Reading a nanobody interface, mutation by mutation

The target is an ABM domain-containing protein from Xylariomycetidae: MSGNLALTAVITLKAGKEKRFFELFQNCADYTTKNEPFVLIYELSQAGPEQGGKLTDVVVREVYENQAGFEKHMASGPVKAMIEAMGKEDLVESSRIVWQQPPKIGFSSRL

The starting binder is a nanobody: QVQLVESGGGLAKPGGSLRLSCVATGTLGYVIARGWYRQAPGKDRELVAEIFRSGDETYADSVKGRFTISRDDAKNAVYLQMSDLKSEDTAVYYCNILALQETGGKILYYLYWGQGTRVTVSS

Modelled complex:
């Protein structure tokens, strides 16, 4: 599956907007789990406070079978609703998205 | 600032045809999809057709075989060719663009909407 489309996003949420962002992302994740088998990974993590992280910092990892799967996901009702809400409610302070080539160095898991 | 302007709406008889156009002004970043929605009186807005960056197309079941979406990337335009029009197609039609944009030091997805163009199908 060397043709998979993978991305990692680092998002800093505005203070006090965490719960709302998680609610919206949860709706997308629920829809994705039920309806979108071409979405291979779809996960959100908060920064670890014991390691000096701020709870407004989140990391999202998404992997799709291909470009068409990504496009279908982005055009879905729950995702479009999330995009509109994020803009109208001004949820995000800063963000960066990196589309990734297949891993070149290291390993993914010892499990 | 991105603005979407629809045109081509109007009055048609059942079985007739109309061609809707939507031109975007301003700078668009990475466009994922362009589409048409419609809203009839007393009803929710619904997707009519969508064309993706990949060239894939999606249609509502109610318009399959009758409507065709197309685009002209050089003109920042998307079109809807409407054929075999029915009274049920009466609605305000809205252009929509989904794009990834860099704005104010952040990279976010945005949904842009036009103001709408009215289509009326009646005998």
């Amino acid at each position: 599956m060397s043709g998979n489309l993978a991305l990692t996003a680092v998002i800093t949420l505005k203070a006090g907007k965490e719960k709302r962002f998680f609610e919206l992302f949860q709706n997308c994740a629920d829809y994705t789990t039920k309806n979108e088998p071409f979405v291979l990974i779809y996960e959100l993590s908060q920064a670890g406070p014991e390691q000096g992280g701020k709870l407004t910092d989140v990391v999202v990892r998404e992997v799709y079978e291909n470009q068409a799967g990504f496009e279908k996901h982005m055009a879905s009702g729950p995702v479009k609703a999330m995009i509109e809400a994020m803009g109208k409610e001004d949820l995000v302070e800063s963000s960066r998205i990196v589309w990734q080539q297949p891993p070149k160095i290291g390993f993914s898991s010892r499990l | 600032q991105v603005q979407l302007v629809e045109s081509g709406g109007g009055l048609a008889k059942p079985g007739g045809s109309l061609r809707l156009s939507c031109v975007a002004t301003g700078t668009l970043g990475y466009v994922i999809a362009r589409g048409w929605y419609r809203q009839a009186p007393g009803k929710d807005r619904e997707l009519v057709a969508e064309i993706f960056r990949s060239g894939d197309e999606t249609y509502a079941d109610s318009v399959k075989g009758r409507f065709t979406i197309s685009r002209d990337d050089a003109k920042n335009a998307v079109y809807l060719q409407m054929s075999d029009l029915k009274s049920e197609d009466t609605a305000v039609y809205y252009c929509n663009i989904l794009a990834l944009q860099e704005t104010g030091g952040k990279i976010l997805y945005y949904l842009y909407w036009g103001q709408g163009t009215r289509v009326t199908v009646s005998s």

The site combines helical target residues, including F70, E71, M74, K80 and I83, with a strand running from E93 to W99. Numbering is sequential along each chain and follows no antibody scheme. All structures and binding outcomes here are computer predictions, with nothing measured. Each trial mutates the best binder so far, called the incumbent.

If we swap in Y109E, does the binder hold onto the target any differently? Prediction: yes, it holds far less well. In the binder's CDR3 loop, Y109 lies against target F70, M74, I83 and I97. Glutamate keeps only M74 and I83, and the likely trouble is a charge placed on this oily patch. The starting design remains the incumbent.

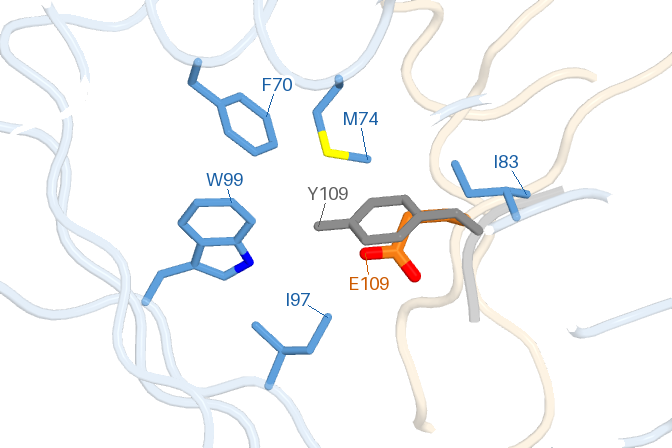
Y109E near target F70, M74, I83 and I97, with the old side chain gray, the new one orange and target residues blue. Throughout, dashed lines are the polar contacts of just the one model drawn; some don't hold up in repeat predictions, and the text doesn't count them.

What does L98A do to the binder's affinity? Prediction: it lowers it. This CDR3 leucine rests on target M74, whereas alanine only grazes target K80. The binder shifts position and its S54 loses a hydrogen bond to target E71, suggesting that leucine helps seat it. The mutation is dropped.

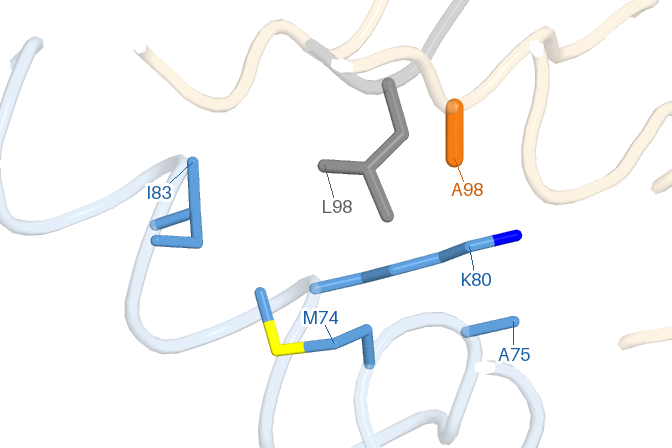
L98A near target M74, A75, K80 and I83.

Judge S54R: does binding drop? Prediction: yes, it drops. In CDR2, S54 hydrogen-bonds to target E71 through both backbone and side chain. Arginine might seem a natural partner for glutamate, but it merely leans on target Q67 and E71, forming no salt bridge. The small serine appears to fit better, and it stays.

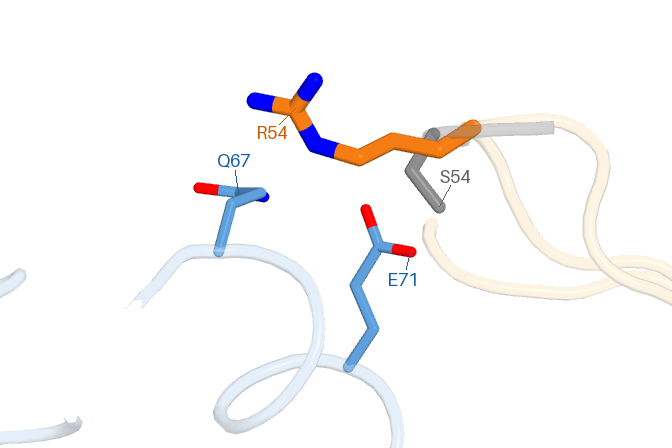
S54R beside target Q67 and E71.

After L100T, does the binder attach better than before? Prediction: no, it attaches far less well. L100 in CDR3 only brushes target I97 and W99, and threonine makes no lasting contact. Binder I32 also loses target F70 and M74, so the leucine may support neighbouring hydrophobic packing in a way the smaller, polar threonine cannot. The incumbent stands.

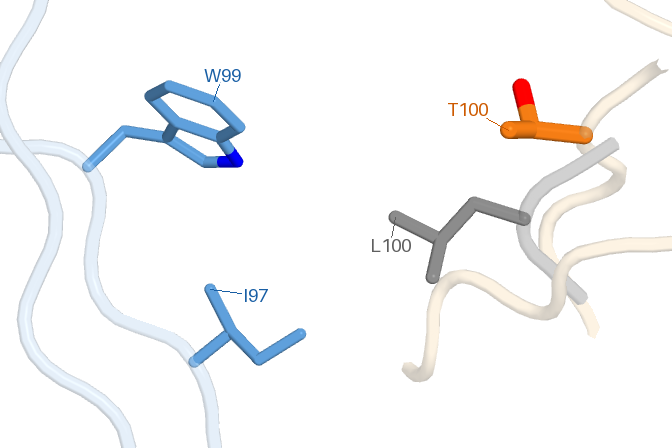
L100T near target I97 and W99.

Could Y30F, L98S and L108N together cost the binder some grip? Prediction: yes, the grip loosens greatly. In CDR1, phenylalanine lacks tyrosine's hydroxyl, and the hydrogen bond to target Q67 disappears. In CDR3, the polar replacements give up target M74 at position 98 and target V92 at position 108. The binder shifts, as with L98A, but blame cannot be assigned to one mutation. None is kept.

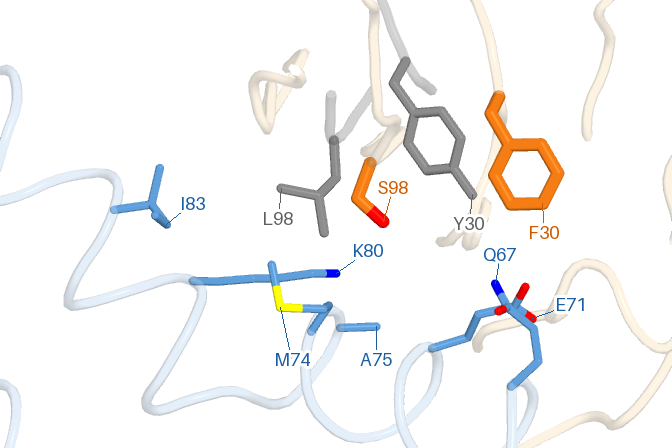
L98S and Y30F with target Q67, E71, M74, A75, K80 and I83.

What's the verdict on I32R, I107T and Y109M? Prediction: unfavourable, with weaker binding. Arginine at CDR1 position 32 trades target M74 for W99 and brings a charge beside target F70. T107 preserves isoleucine's contacts with target S95 and I97, while M109 keeps M74 and I83 but loses F70 and I97. The charge is a plausible culprit, though it is not tested alone. The set is discarded.

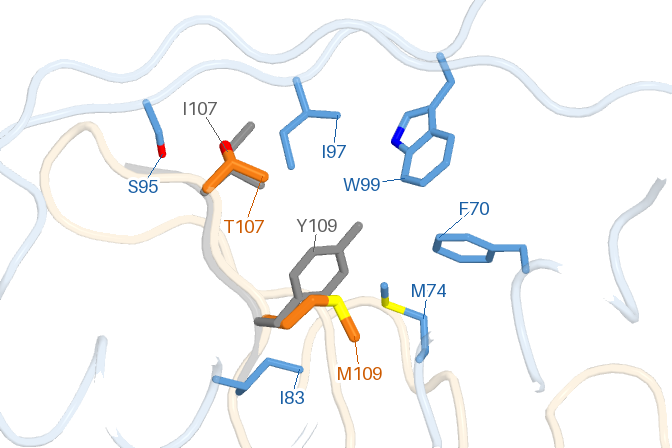
Y109M and I107T with target F70, M74, I83, S95, I97 and W99.

With E50Y swapped in, does the binder hold on any differently? Prediction: yes, its hold is much weaker. E50 in CDR2 forms a salt bridge with target K80, which a bulky, neutral tyrosine cannot reproduce. The variant has no reliably modelled placement, so its contacts are unknown, but the result suggests that the charge pair is an anchor. E50 stays.

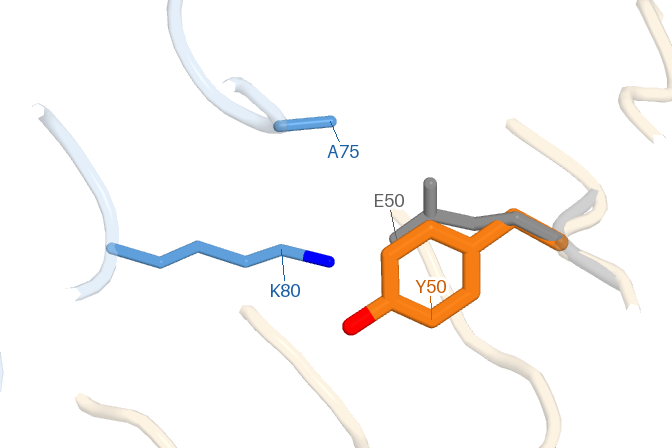
E50Y laid onto the earlier design's pose, near target A75 and K80.

What does I107E do to affinity? Prediction: it raises it. In CDR3, I107 hydrogen-bonds through its backbone to target S95 and rests on I97. Glutamate keeps that bond, adds backbone-to-backbone pairing with S95, lies against target R96 and hydrogen-bonds to the backbone of I97. A strand's exposed backbone offers polar partners, which probably suits a hydrogen-bond acceptor here. This variant becomes the incumbent.

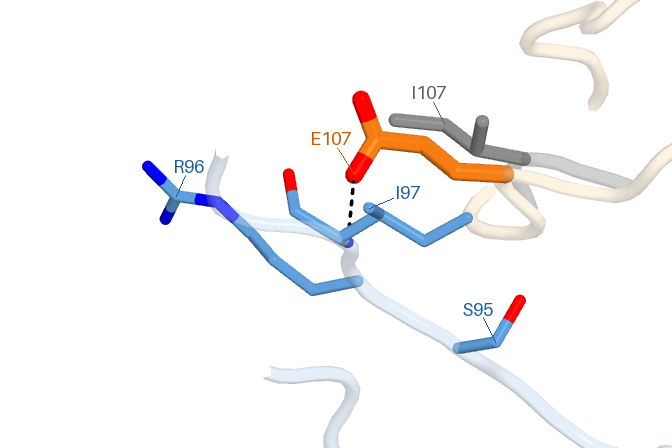
I107E beside target S95, R96 and I97.

Judge E50G, K106R and E107D together: does binding drop? Prediction: yes, steeply. Glycine removes the binder's salt bridge to target K80. Arginine keeps the charge with which K106 pairs with target D90 but changes its shape, and aspartate shortens the side chain that reaches target I97. No trustworthy arrangement emerges. The echo of E50Y points to position 50, without clearing the other mutations. All are dropped.

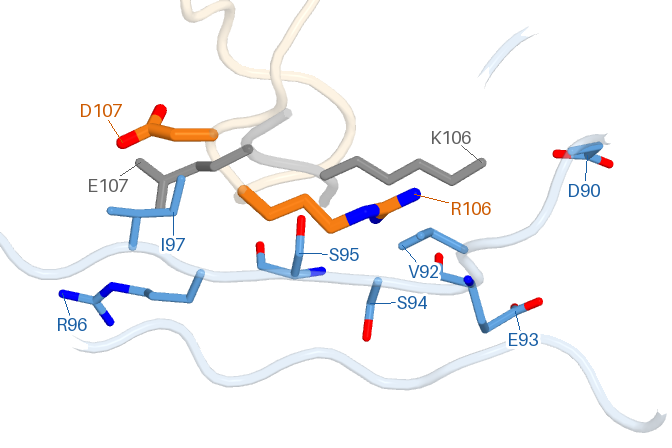
K106R and E107D laid onto the earlier design's pose, near target D90, V92, S95, R96 and I97.

After Y109P, does the binder attach better? Prediction: yes, it does. Proline retains target M74 and I83 and gives up F70 and I97, while binder L100 moves from target I97 to W99. Glutamate and methionine kept the same partners at 109, so those contacts do not explain the difference. Proline is nonpolar and may stiffen CDR3 in a useful shape, although only this substitution is tried alongside E107. Y109P joins the incumbent.

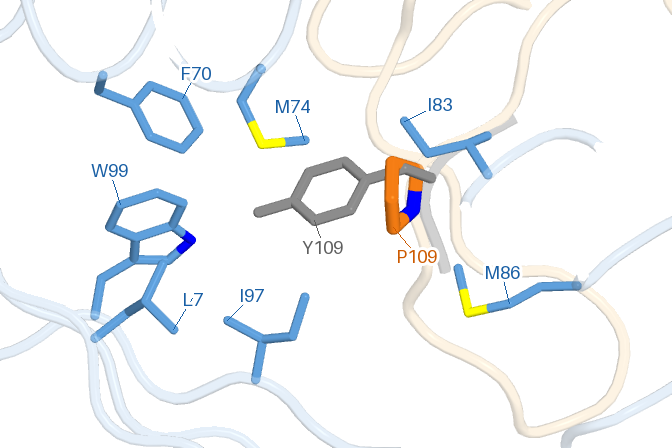
Y109P among target F70, M74, I83, I97 and W99.

Could L111I cost the binder some grip? Prediction: no, the grip stays about the same. Late in CDR3, leucine lies against target K80 and I83, and isoleucine adds E84. The two are alike in size and oiliness, and an extra contact need not bring a benefit. The incumbent keeps leucine.

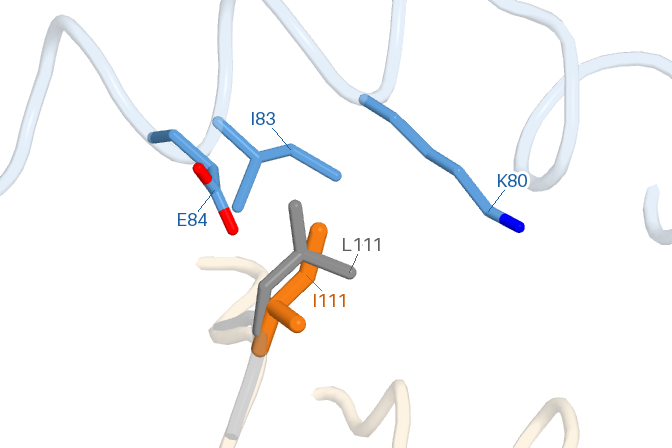
L111I beside target K80, I83 and E84.

What's the verdict on F52L, L100I and G105P? Prediction: favourable, with improved binding. In CDR2, L52 stays on target E71 and exchanges A75 for K72. I100 preserves hydrophobic contact with target W99. P105 keeps glycine's backbone pairing with target S95 and adds contact with S94, although binder E107 leaves target R96. Replacing flexible glycine may steady the loop, but the credit belongs to the set, and all three enter the incumbent.

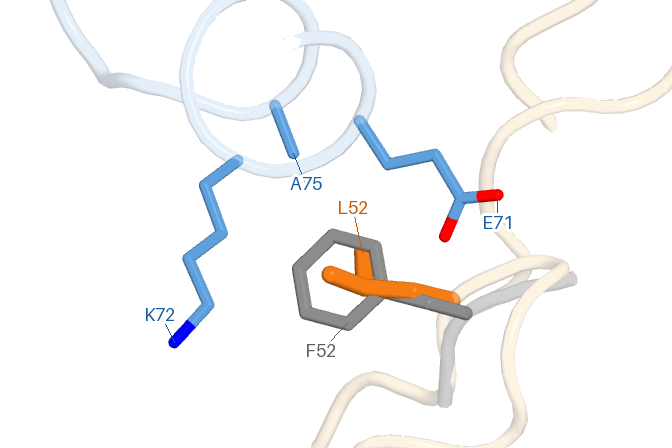
F52L beside target E71, K72 and A75.

If we swap in I32F, does the binder hold on any differently? Prediction: yes, it loses some hold. I32 sits against target F70, E71 and M74. Phenylalanine exchanges E71 for W99, while binder I100 loses its own contact with W99. The larger ring may crowd its neighbour, so being hydrophobic seems insufficient here. Isoleucine stays.

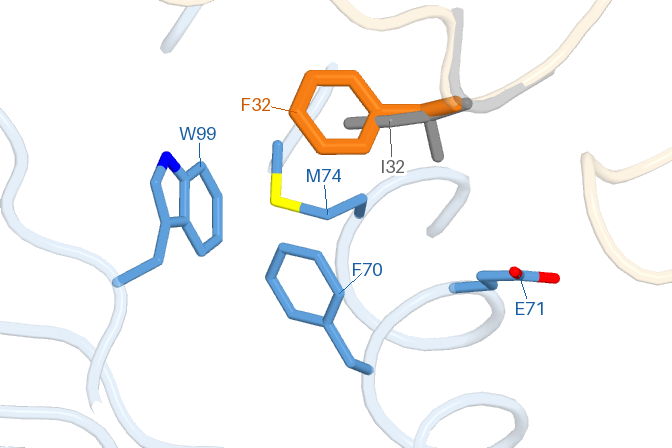
I32F among target F70, E71, M74 and W99.

What do L52M, S54R and L111F do to affinity? Prediction: they lower it. M52 trades target K72 for A75, and F111 touches target K80, I83 and E84, just as leucine does in this incumbent. R54 spreads over target Q67, A68 and E71, keeping the backbone bond to E71 but losing serine's side-chain bond. Its earlier result alone makes S54R the leading suspect. The incumbent is unchanged.

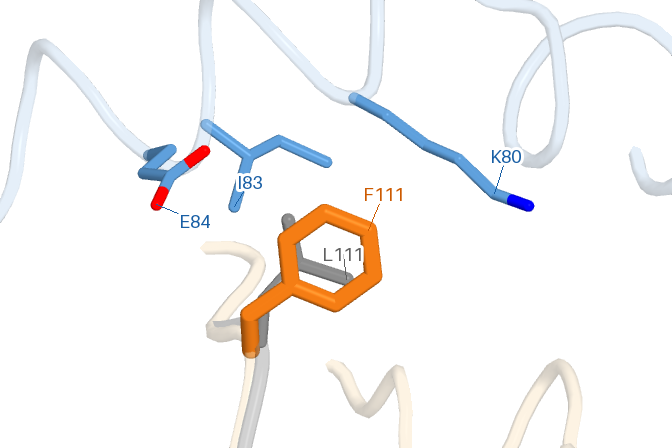
L111F beside target K80, I83 and E84.

Judge Y30H, I32T and L98F: does binding drop? Prediction: yes, by a wide margin. H30 loses the hydrogen bond to target Q67, and T32 scarcely reaches target F70 and M74. F98 keeps M74 and adds target V79 and I83. Weakened packing at 32 or excess bulk at 98 could be responsible, but the effects cannot be separated. None is carried forward.

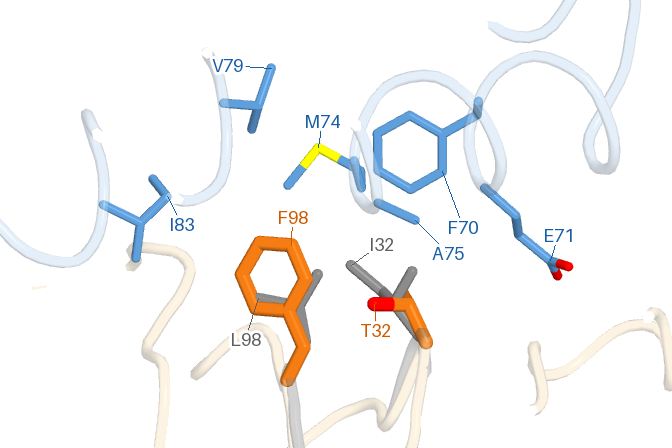
L98F and I32T with target F70, M74, V79 and I83.

After Y30L, does the binder attach better? Prediction: no, about as before. Leucine gives up the hydrogen bond to target Q67 and only skims W99. Elsewhere, binder I100 gains target F70 as I32 loses it. The Q67 bond therefore seems dispensable, or its loss is offset by these adjustments. The incumbent keeps tyrosine.

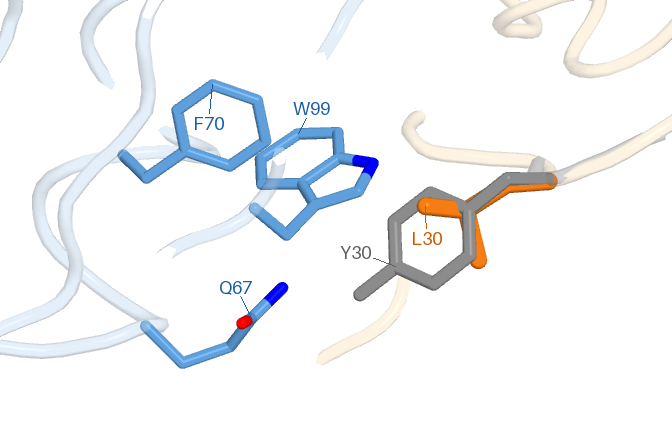
Y30L near target Q67, F70 and W99.

The best design overall carries F52L, L100I, G105P, I107E and Y109P. It has a confidently modelled interface and is predicted to bind far better than the start.

Its sequence is: QVQLVESGGGLAKPGGSLRLSCVATGTLGYVIARGWYRQAPGKDRELVAEILRSGDETYADSVKGRFTISRDDAKNAVYLQMSDLKSEDTAVYYCNILAIQETGPKELPYLYWGQGTRVTVSS

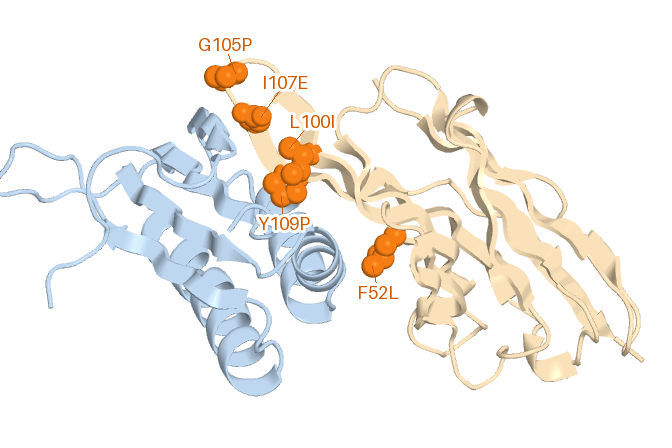
The final complex, with the target pale blue, the binder pale orange and side chains that differ from the start as orange spheres.

For this target, the predictions favor medium-sized hydrophobic side chains over the patch formed by F70, M74, I83 and W99: isoleucine at binder position 32, leucine at 98, and leucine or isoleucine at 100 and 111. Around it they favor an acidic residue at binder 50 facing target K80, and a small hydrogen-bonding residue at 54 facing target E71. Along the target's strand they favor backbone pairing with S95, glutamate at binder 107 and proline at 109 nearby, with P105 and L52 supported only as part of a set.

The final model also retains bonds from binder K106 to target D90, framework Y37 to target K80 and framework W113 to target E84, none tested in isolation. The predictions argue against charge on the hydrophobic patch, shrinking binder residues 98 or 100, a large ring at 32, arginine at 54 and removal of E50.